User: The target is ubiquitinyl hydrolase 1 from Boletales.

Target sequence: MSTINNVASKQPSGSLLDHEESTNAEPTAFPSGHPILPEDMDIADLPVAQLYEMNQRHFEESIPTERPLMSEPAPFSVLKEEYANSPSFLVQIDELSRKGFTSIIRARGDGDCFYRSLAFAYIDRLIRAEDRELAVVTALSSLELGKDVLKSAQFDEIVYDLPYDVFADLIKRIISNSDRLTSAGLLKAFQDPEGTQTPQFIVMYLRLLTSAQIRIAPDDFYGFIMNPDTGMQMDVKEFCELFVDPMGKEADHVQIFALSRALHVHVKIAYLDGRSSDGKVEFVEFNHELDPTSQPLSLLYRPGHYDIIEKYDL

Starting minibinder: MRRLIRELDKNPEGSDAVYVYEASPNAEDVVRLLARIFGAYVDLEERDGLLYLYFFFDEEKYERFRRR

Backbone model:
């Protein structure tokens, strides 16, 4: 560290410390004296090289301090430690164990956890299929049809093309001869230690697909659409723009229903919510699966959070 | 536009950025959608066939820029 003269205004909260005493100027989004975009400068006149340098500095200042996006599989019983002081939750955890759930994969507690957990479970089922080639071909065909839904919803291909390619290319690796994707490899891809953004683009694609599914059939959804912040019914397009399209926005039953339809999957959600003193666990199912012999993709809901649960050891 | 999407997605904490592209008829709608996806405020200016995109992730900074 060669300089210490960062005494002007400190940066706003974010990837840097939020302990800076705020003055009349908000700290910039760029730490270490990175300026707020100058009010007296016309950025439109900046040379391309300077714009590039500003963008590069931006990405270098992004520091990952979060837990992994998807954690290593664990025995389902680890939840008893998380809820040691919550008898109503502990009784429900015992009930889920009795129903055969033996393992959990915990997702980072962010607004994307439903989409990321579902994507992981979806791809992992393809990896574990008895006929992987058929499963992969079928899944890729379904995703290709999903692009027709995106087009019908008036999304420009420029927006979804890259996210689609990332998702489809990962699925194709399941039957690749040179670098076959395994369940362990899938977990590594979703932890994304090399910063490829694979899980983020998959989530982006699933959000767009969910949004498109709602927009092309509003009569199927408008009766269930409510603003999650106010509880008031809202316009279908506005709901998609505020609560589906943006990264980090939590999913609720409308999004789950739309996405399960678009992917042709059976999603089964166990509710660990502490609402039953006798340990009864409510399950909600969204079944659009075409193969009646297929097992559901099982998720665990905890207040504000979705994880993957399985009836077999991972 | 693939480059723009990659750059916006790499921005997990939301830092301001400026991009320059060739103008096209559908660019504004695409850019406004990307701004919504990534939680940004955007101002667009077309000049001499180029489209200047000013992305902000702080509403106060965005409003100050607009008052210039």
């Amino acid at each position: 560290m060669s300089t210490i003269n960062n005494v002007a205004s400190k940066q706003p909260s974010g990837s840097l410390l939020d302990h800076e005493e705020s003055t009349n100027a908000e700290p910039t989004a760029f730490p270490s004296g990175h300026p707020i975009l100058p009010e007296d400068m016309d950025i439109a006149d900046l040379p391309v090289a300077q714009l590039y340098e500003m963008n590069q500095r931006h990405f270098e200042e992004s520091i990952p301090t979060e837990r992994p996006l998807m954690s290593e599989p664990a025995p389902f019983s680890v939840l008893k430690e998380e809820y040691a002081n919550s008898p109503s939750f502990l009784v429900q955890i015992d009930e889920l164990s009795r129903k055969g759930f033996t393992s959990i994969i915990r997702a980072r507690g962010d607004g994307d956890c439903f989409y990321r957990s579902l994507a992981f479970a979806y791809i992992d089922r393809l990896i574990r299929a008895e006929d992987r080639e058929l499963a992969v071909v079928t899944a890729l065909s379904s995703l290709e049809l999903g692009k027709d839904v995106l087009k019908s919803a008036q999304f420009d291909e420029i927006v979804y093309d890259l996210p689609y390619d990332v998702f489809a290319d990962l699925i194709k690796r399941i039957i690749s001869n040179s670098d076959r994707l395994t369940s362990a490899g899938l977990l590594k891809a979703f932890q994304d230690p090399e910063g490829t953004q694979t899980p983020q683009f998959i989530v982006m694609y699933l959000r767009l697909l969910t949004s498109a599914q709602i927009r092309i059939a509003p009569d199927d959804f408008y009766g269930f659409i409510m603003n999650p912040d106010t509880g008031m019914q809202m316009d279908v397009k506005e709901f998609c723009e505020l609560f589906v399209d943006p990264m980090g926005k939590e999913a609720d039953h409308v999004q789950i229903f739309a996405l399960s339809r678009a992917l042709h999957v059976h999603v089964k959600i166990a509710y660990l919510d502490g609402r039953s003193s006798d340990g009864k666990v409510e399950f909600v199912e969204f079944n659009h699966e075409l193969d009646p012999t297929s097992q559901p993709l099982s998720l665990l809901y905890r207040p504000g959070h979705y994880d993957i649960i399985e009836k077999y050891d991972l | 536009m693939r480059r723009l999407i990659r750059e916006l997605d790499k921005n997990p904490e939301g830092s301001d950025a400026v991009y320059v592209y060739e103008a096209s008829p559908n660019a504004e709608d695409v850019v406004r959608l990307l701004a919504r996806i990534f939680g940004a405020y955007v101002d667009l200016e077309e000049r001499d066939g180029l489209l200047y995109l000013y992305f902000f992730f702080d509403e106060e900074k965005y409003e100050r820029f607009r008052r210039r």

Reply: All structures and binding outcomes here are predicted from modeled complexes, not measured.

User: Does the binder substitution K10Q leave affinity intact?

Reply: Yes, predicted affinity is about the same. K10, in helix 1, rests against target Q197, while glutamine makes no lasting contact and the pose shifts. That contact appears dispensable. The starting design remains the current lead.

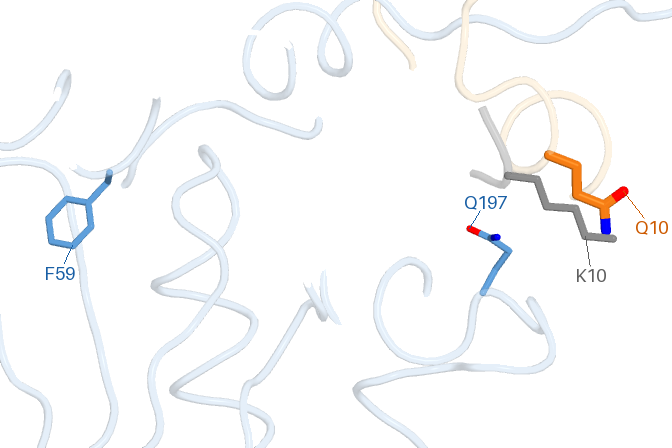
K10Q is shown with target F59 and Q197, with the old side chain gray, the new one orange and target residues blue. In every panel, a dashed line is a polar contact in that particular model; the text goes by what most predictions agree on, which may be fewer bonds.

User: Compared with the current lead, does F38R improve binding?

Reply: No, predicted binding declines sharply. F38, in helix 2, lies against target M204 and M247, and with arginine the binder has no reliable placement. A charged group probably suits these methionines much less than an aromatic ring does. F38 stays.

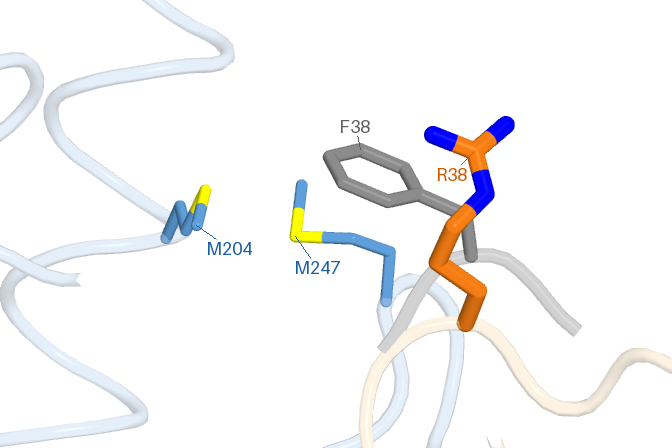
F38R is laid onto the earlier pose beside target M204 and M247.

User: After G14H and S15Q, how well does this binder bind?

Reply: Probably about as well as before, according to the prediction. The pose differs, but neither strand 1 position holds a steady target contact before or after. The pair is not carried forward.

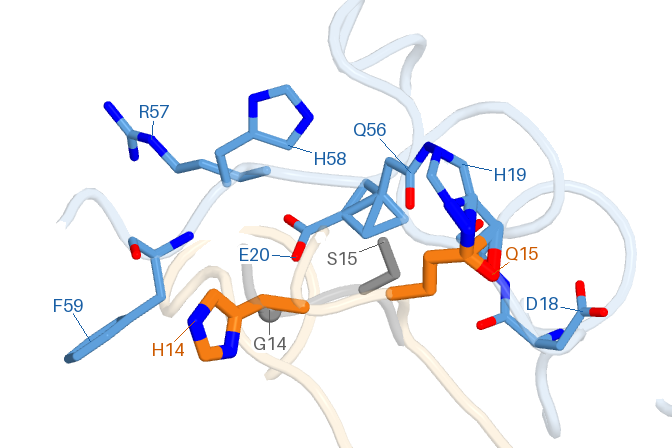
G14H and S15Q are shown near target D18 to E20 and Q56 to F59, with the old binder laid onto the new pose.

User: Describe the binding consequence of E13L.

Reply: None, as predicted. The binder sits differently, yet this loop position makes no consistent contact as either glutamate or leucine. The current lead stands.

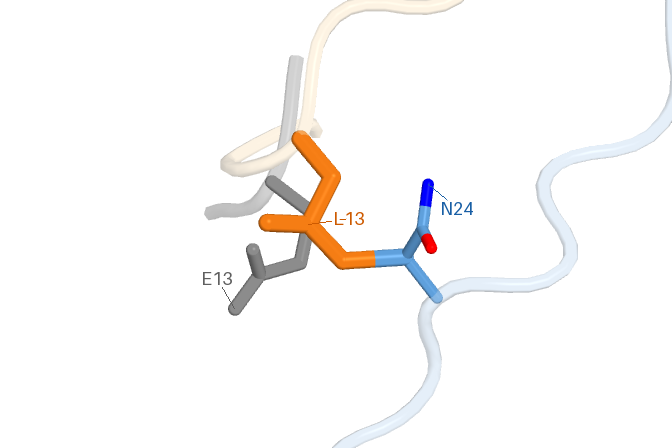
E13L is shown near target N24, with the old binder laid onto the new pose.

User: Does V18F leave binding unchanged?

Reply: No, predicted binding goes up. Neither valine nor the larger phenylalanine steadily engages the target from this strand 1 position. The pose changes, but the contacts do not explain the gain. The V18F variant becomes the current lead.

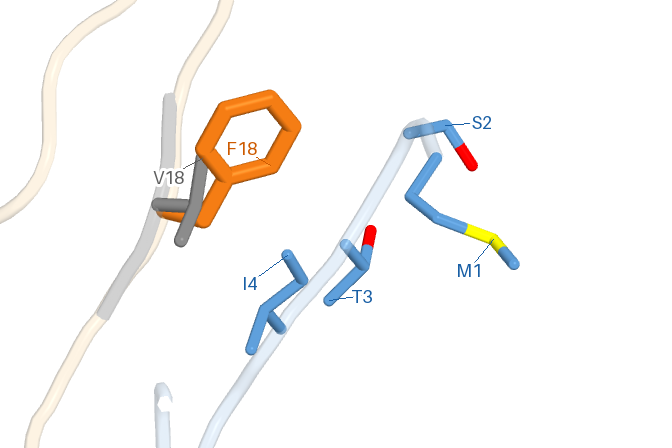
V18F is shown near target M1 to I4, with the old binder laid onto the new pose.

User: Does a step combining D16E and F18H leave affinity intact?

Reply: Predicted affinity actually increases. The pose changes again, with neither strand 1 position in stable contact before or after, so the cause is unclear. Because the substitutions come together, neither earns the credit alone. Both enter the current lead, with H18 replacing the phenylalanine.

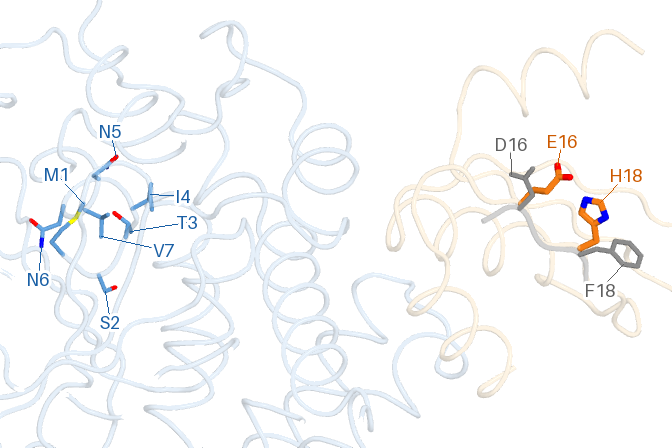
D16E and F18H are shown with target M1 to V7.

User: Does the I5Y version bind better than the current lead?

Reply: No, modeled binding is far weaker. I5, in helix 1, nestles against target L162, F201 and M204. Tyrosine instead meets target M41 and L46 in a different pose. Its bulky ring and polar hydroxyl may not fit the original hydrophobic patch. I5 is retained.

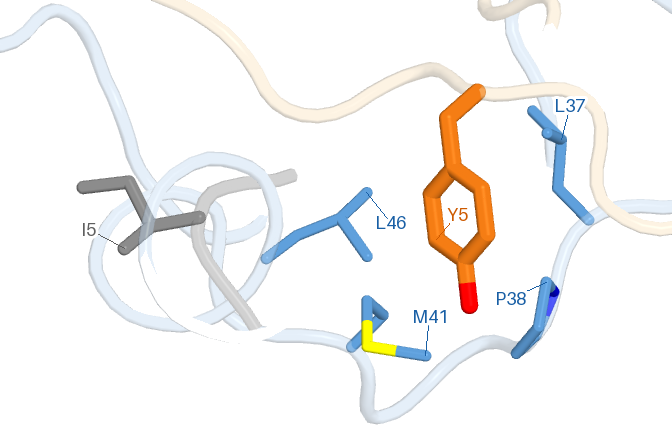
I5Y is shown with target L37, P38, M41 and L46, with the old binder laid onto the new pose.

User: How well does the binder bind after R2Y?

Reply: It is expected to bind less well than before. R2, in helix 1, forms salt bridges with target D161 and D165 and touches L162. Tyrosine lies against target I158 and L162 but has no charge to pair with the aspartates. The pose shifts, and binder R6 also loses hydrogen bonds to target Q197 and the T196 backbone. These polar losses likely outweigh the new packing, and R2 stays.

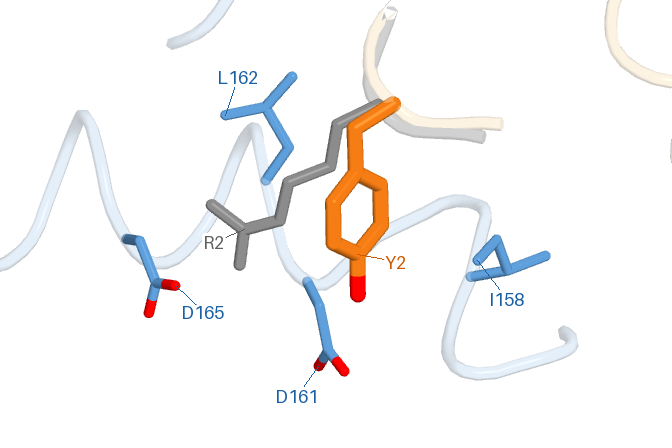
R2Y is shown with target I158, D161, L162 and D165.

User: What is the binding consequence of I5Q with V30T?

Reply: Decline, predicted to be large. In a different pose, Q5 loses the hold that I5 has on target L162, F201 and M204. In helix 2, V30 touches target D156 and V159, whereas T30 keeps only D156. Both substitutions put polar groups where hydrophobic contacts were, a plausible cause, though their shares cannot be separated. Neither is kept.

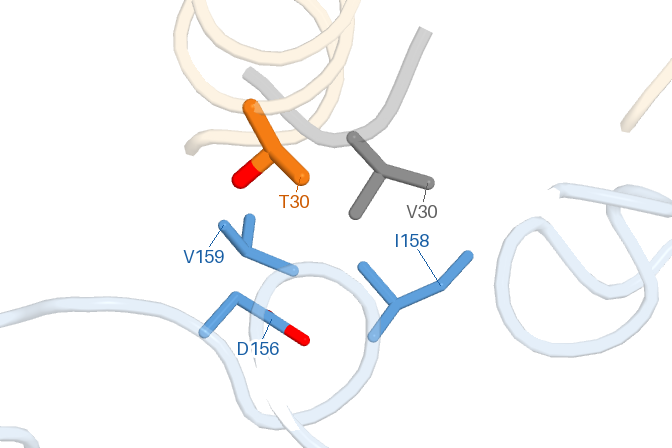
V30T is shown with target D156, I158 and V159, with the old binder laid onto the new pose.

User: Is binding unchanged by M1I in the binder?

Reply: No, computed binding goes down steeply. Either side chain at this loop position touches target I158, but the pose shifts. Binder R6 loses hydrogen bonds to target Q197 and the T196 backbone, and binder D9 trades packing against target Q200 for Q197. The branched isoleucine may be less accommodating than flexible methionine, displacing helix 1. The current lead keeps M1.

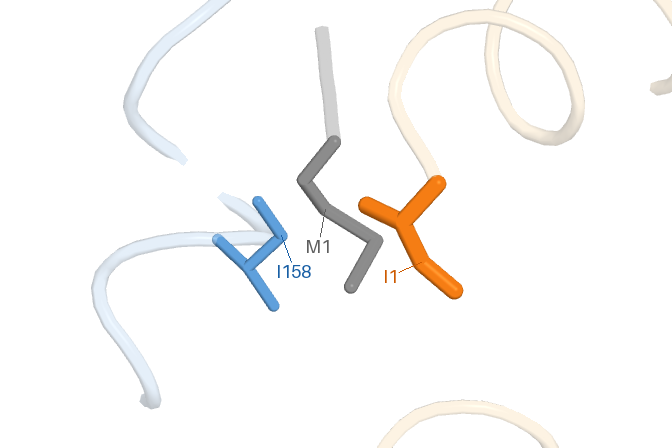
M1I is shown with target I158.

User: Does I5F leave affinity intact?

Reply: No, predicted affinity drops a long way. The binder adopts another pose, and F5 has no steady partner to replace target L162, F201 and M204. Phenylalanine is hydrophobic, so polarity alone cannot explain the results at this position. Together with tyrosine and glutamine, it suggests a need for both compact shape and nonpolar character. I5 stays.

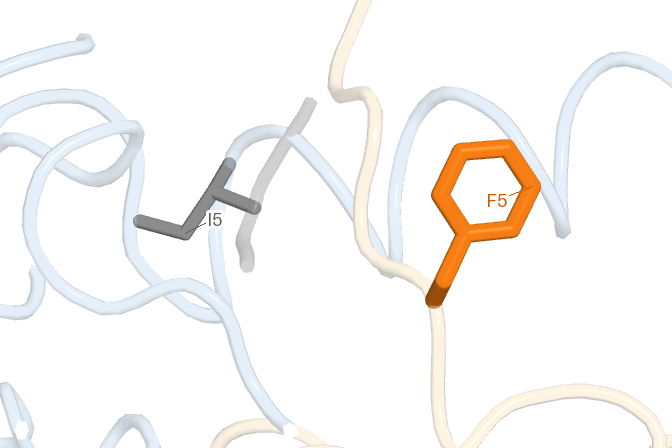
I5F is shown with the old binder laid onto the new pose.

User: Against the current lead, does R6M with I37Y improve binding?

Reply: No, predicted binding declines greatly, and no dependable pose emerges. In helix 1, R6 leans on target L162 and F201 and hydrogen bonds to Q197 and the T196 backbone. In helix 2, I37 contacts target M204 and D245 and shares a backbone hydrogen bond with M247. Methionine lacks arginine's side-chain donors, and tyrosine may crowd its site. Either could be responsible, and both are dropped.

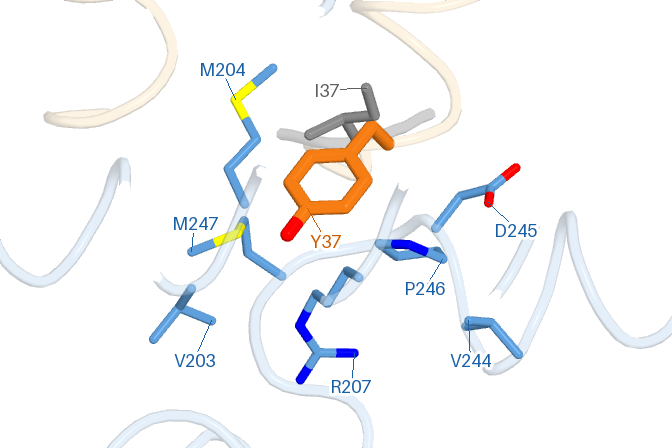
I37Y is laid onto the earlier pose among target residues including M204, R207, D245 and M247.

User: After N26H and I37L, how well does the binder bind?

Reply: Probably much less well, as the predicted complex has no trustworthy arrangement. N26, in helix 2, only grazes target D156, while I37 engages target M204, D245 and M247. Leucine's different branching is therefore the likelier cause, but this step does not isolate it. The current lead is unchanged.

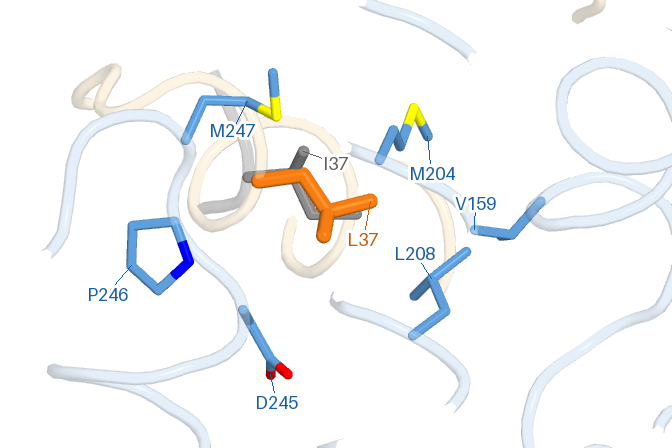
I37L is shown with target V159, M204, L208 and D245 to M247.

User: Give the binding consequence of N11L.

Reply: Improvement, in the prediction. A polar loop residue becomes hydrophobic and the pose shifts, but neither side chain keeps a target contact, leaving the gain unexplained. N11L joins the current lead.

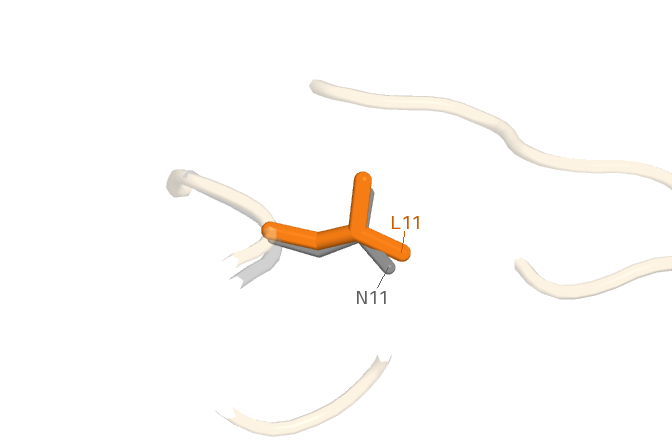
N11L is shown in close-up.

User: Which design is best overall, and what does this target want from a binder?

Reply: The best carries N11L, D16E and V18H relative to the start. It is predicted to bind far better, with a confidently modeled interface.

Its sequence: MRRLIRELDKLPEGSEAHYVYEASPNAEDVVRLLARIFGAYVDLEERDGLLYLYFFFDEEKYERFRRR

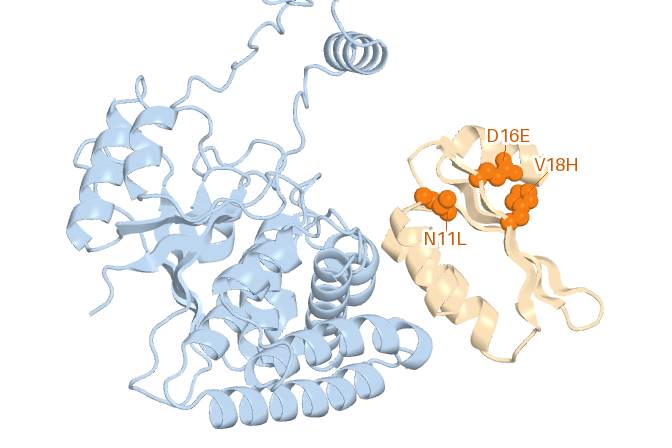
The whole final complex shows the target in pale blue, the binder in pale orange, and the N11L, D16E and V18H side chains as orange spheres.

The predictions favor L11, E16 and H18, although none steadily touches the target. The interface rests mainly on the two helices, with a hydrophobic center: compact, aliphatic I5 against target L162, F201 and M204, branched I37 against target M204 and D245, and aromatic F38 against target M204 and M247. Binder V30, L33 and L34 cover target V159.

Around that center, they favor flexible M1 beside target I158, positively charged R2 facing target D161 and D165, and a hydrogen bond donor such as R6 for target T196 and Q197. Binder K10 tolerates glutamine.

They disfavor aromatic rings at binder position 5, arginine at 38, tyrosine at 2 and isoleucine at 1. Polar residues at 5 and 30, and replacements for R6 or I37, also look risky, though that evidence comes only from paired substitutions.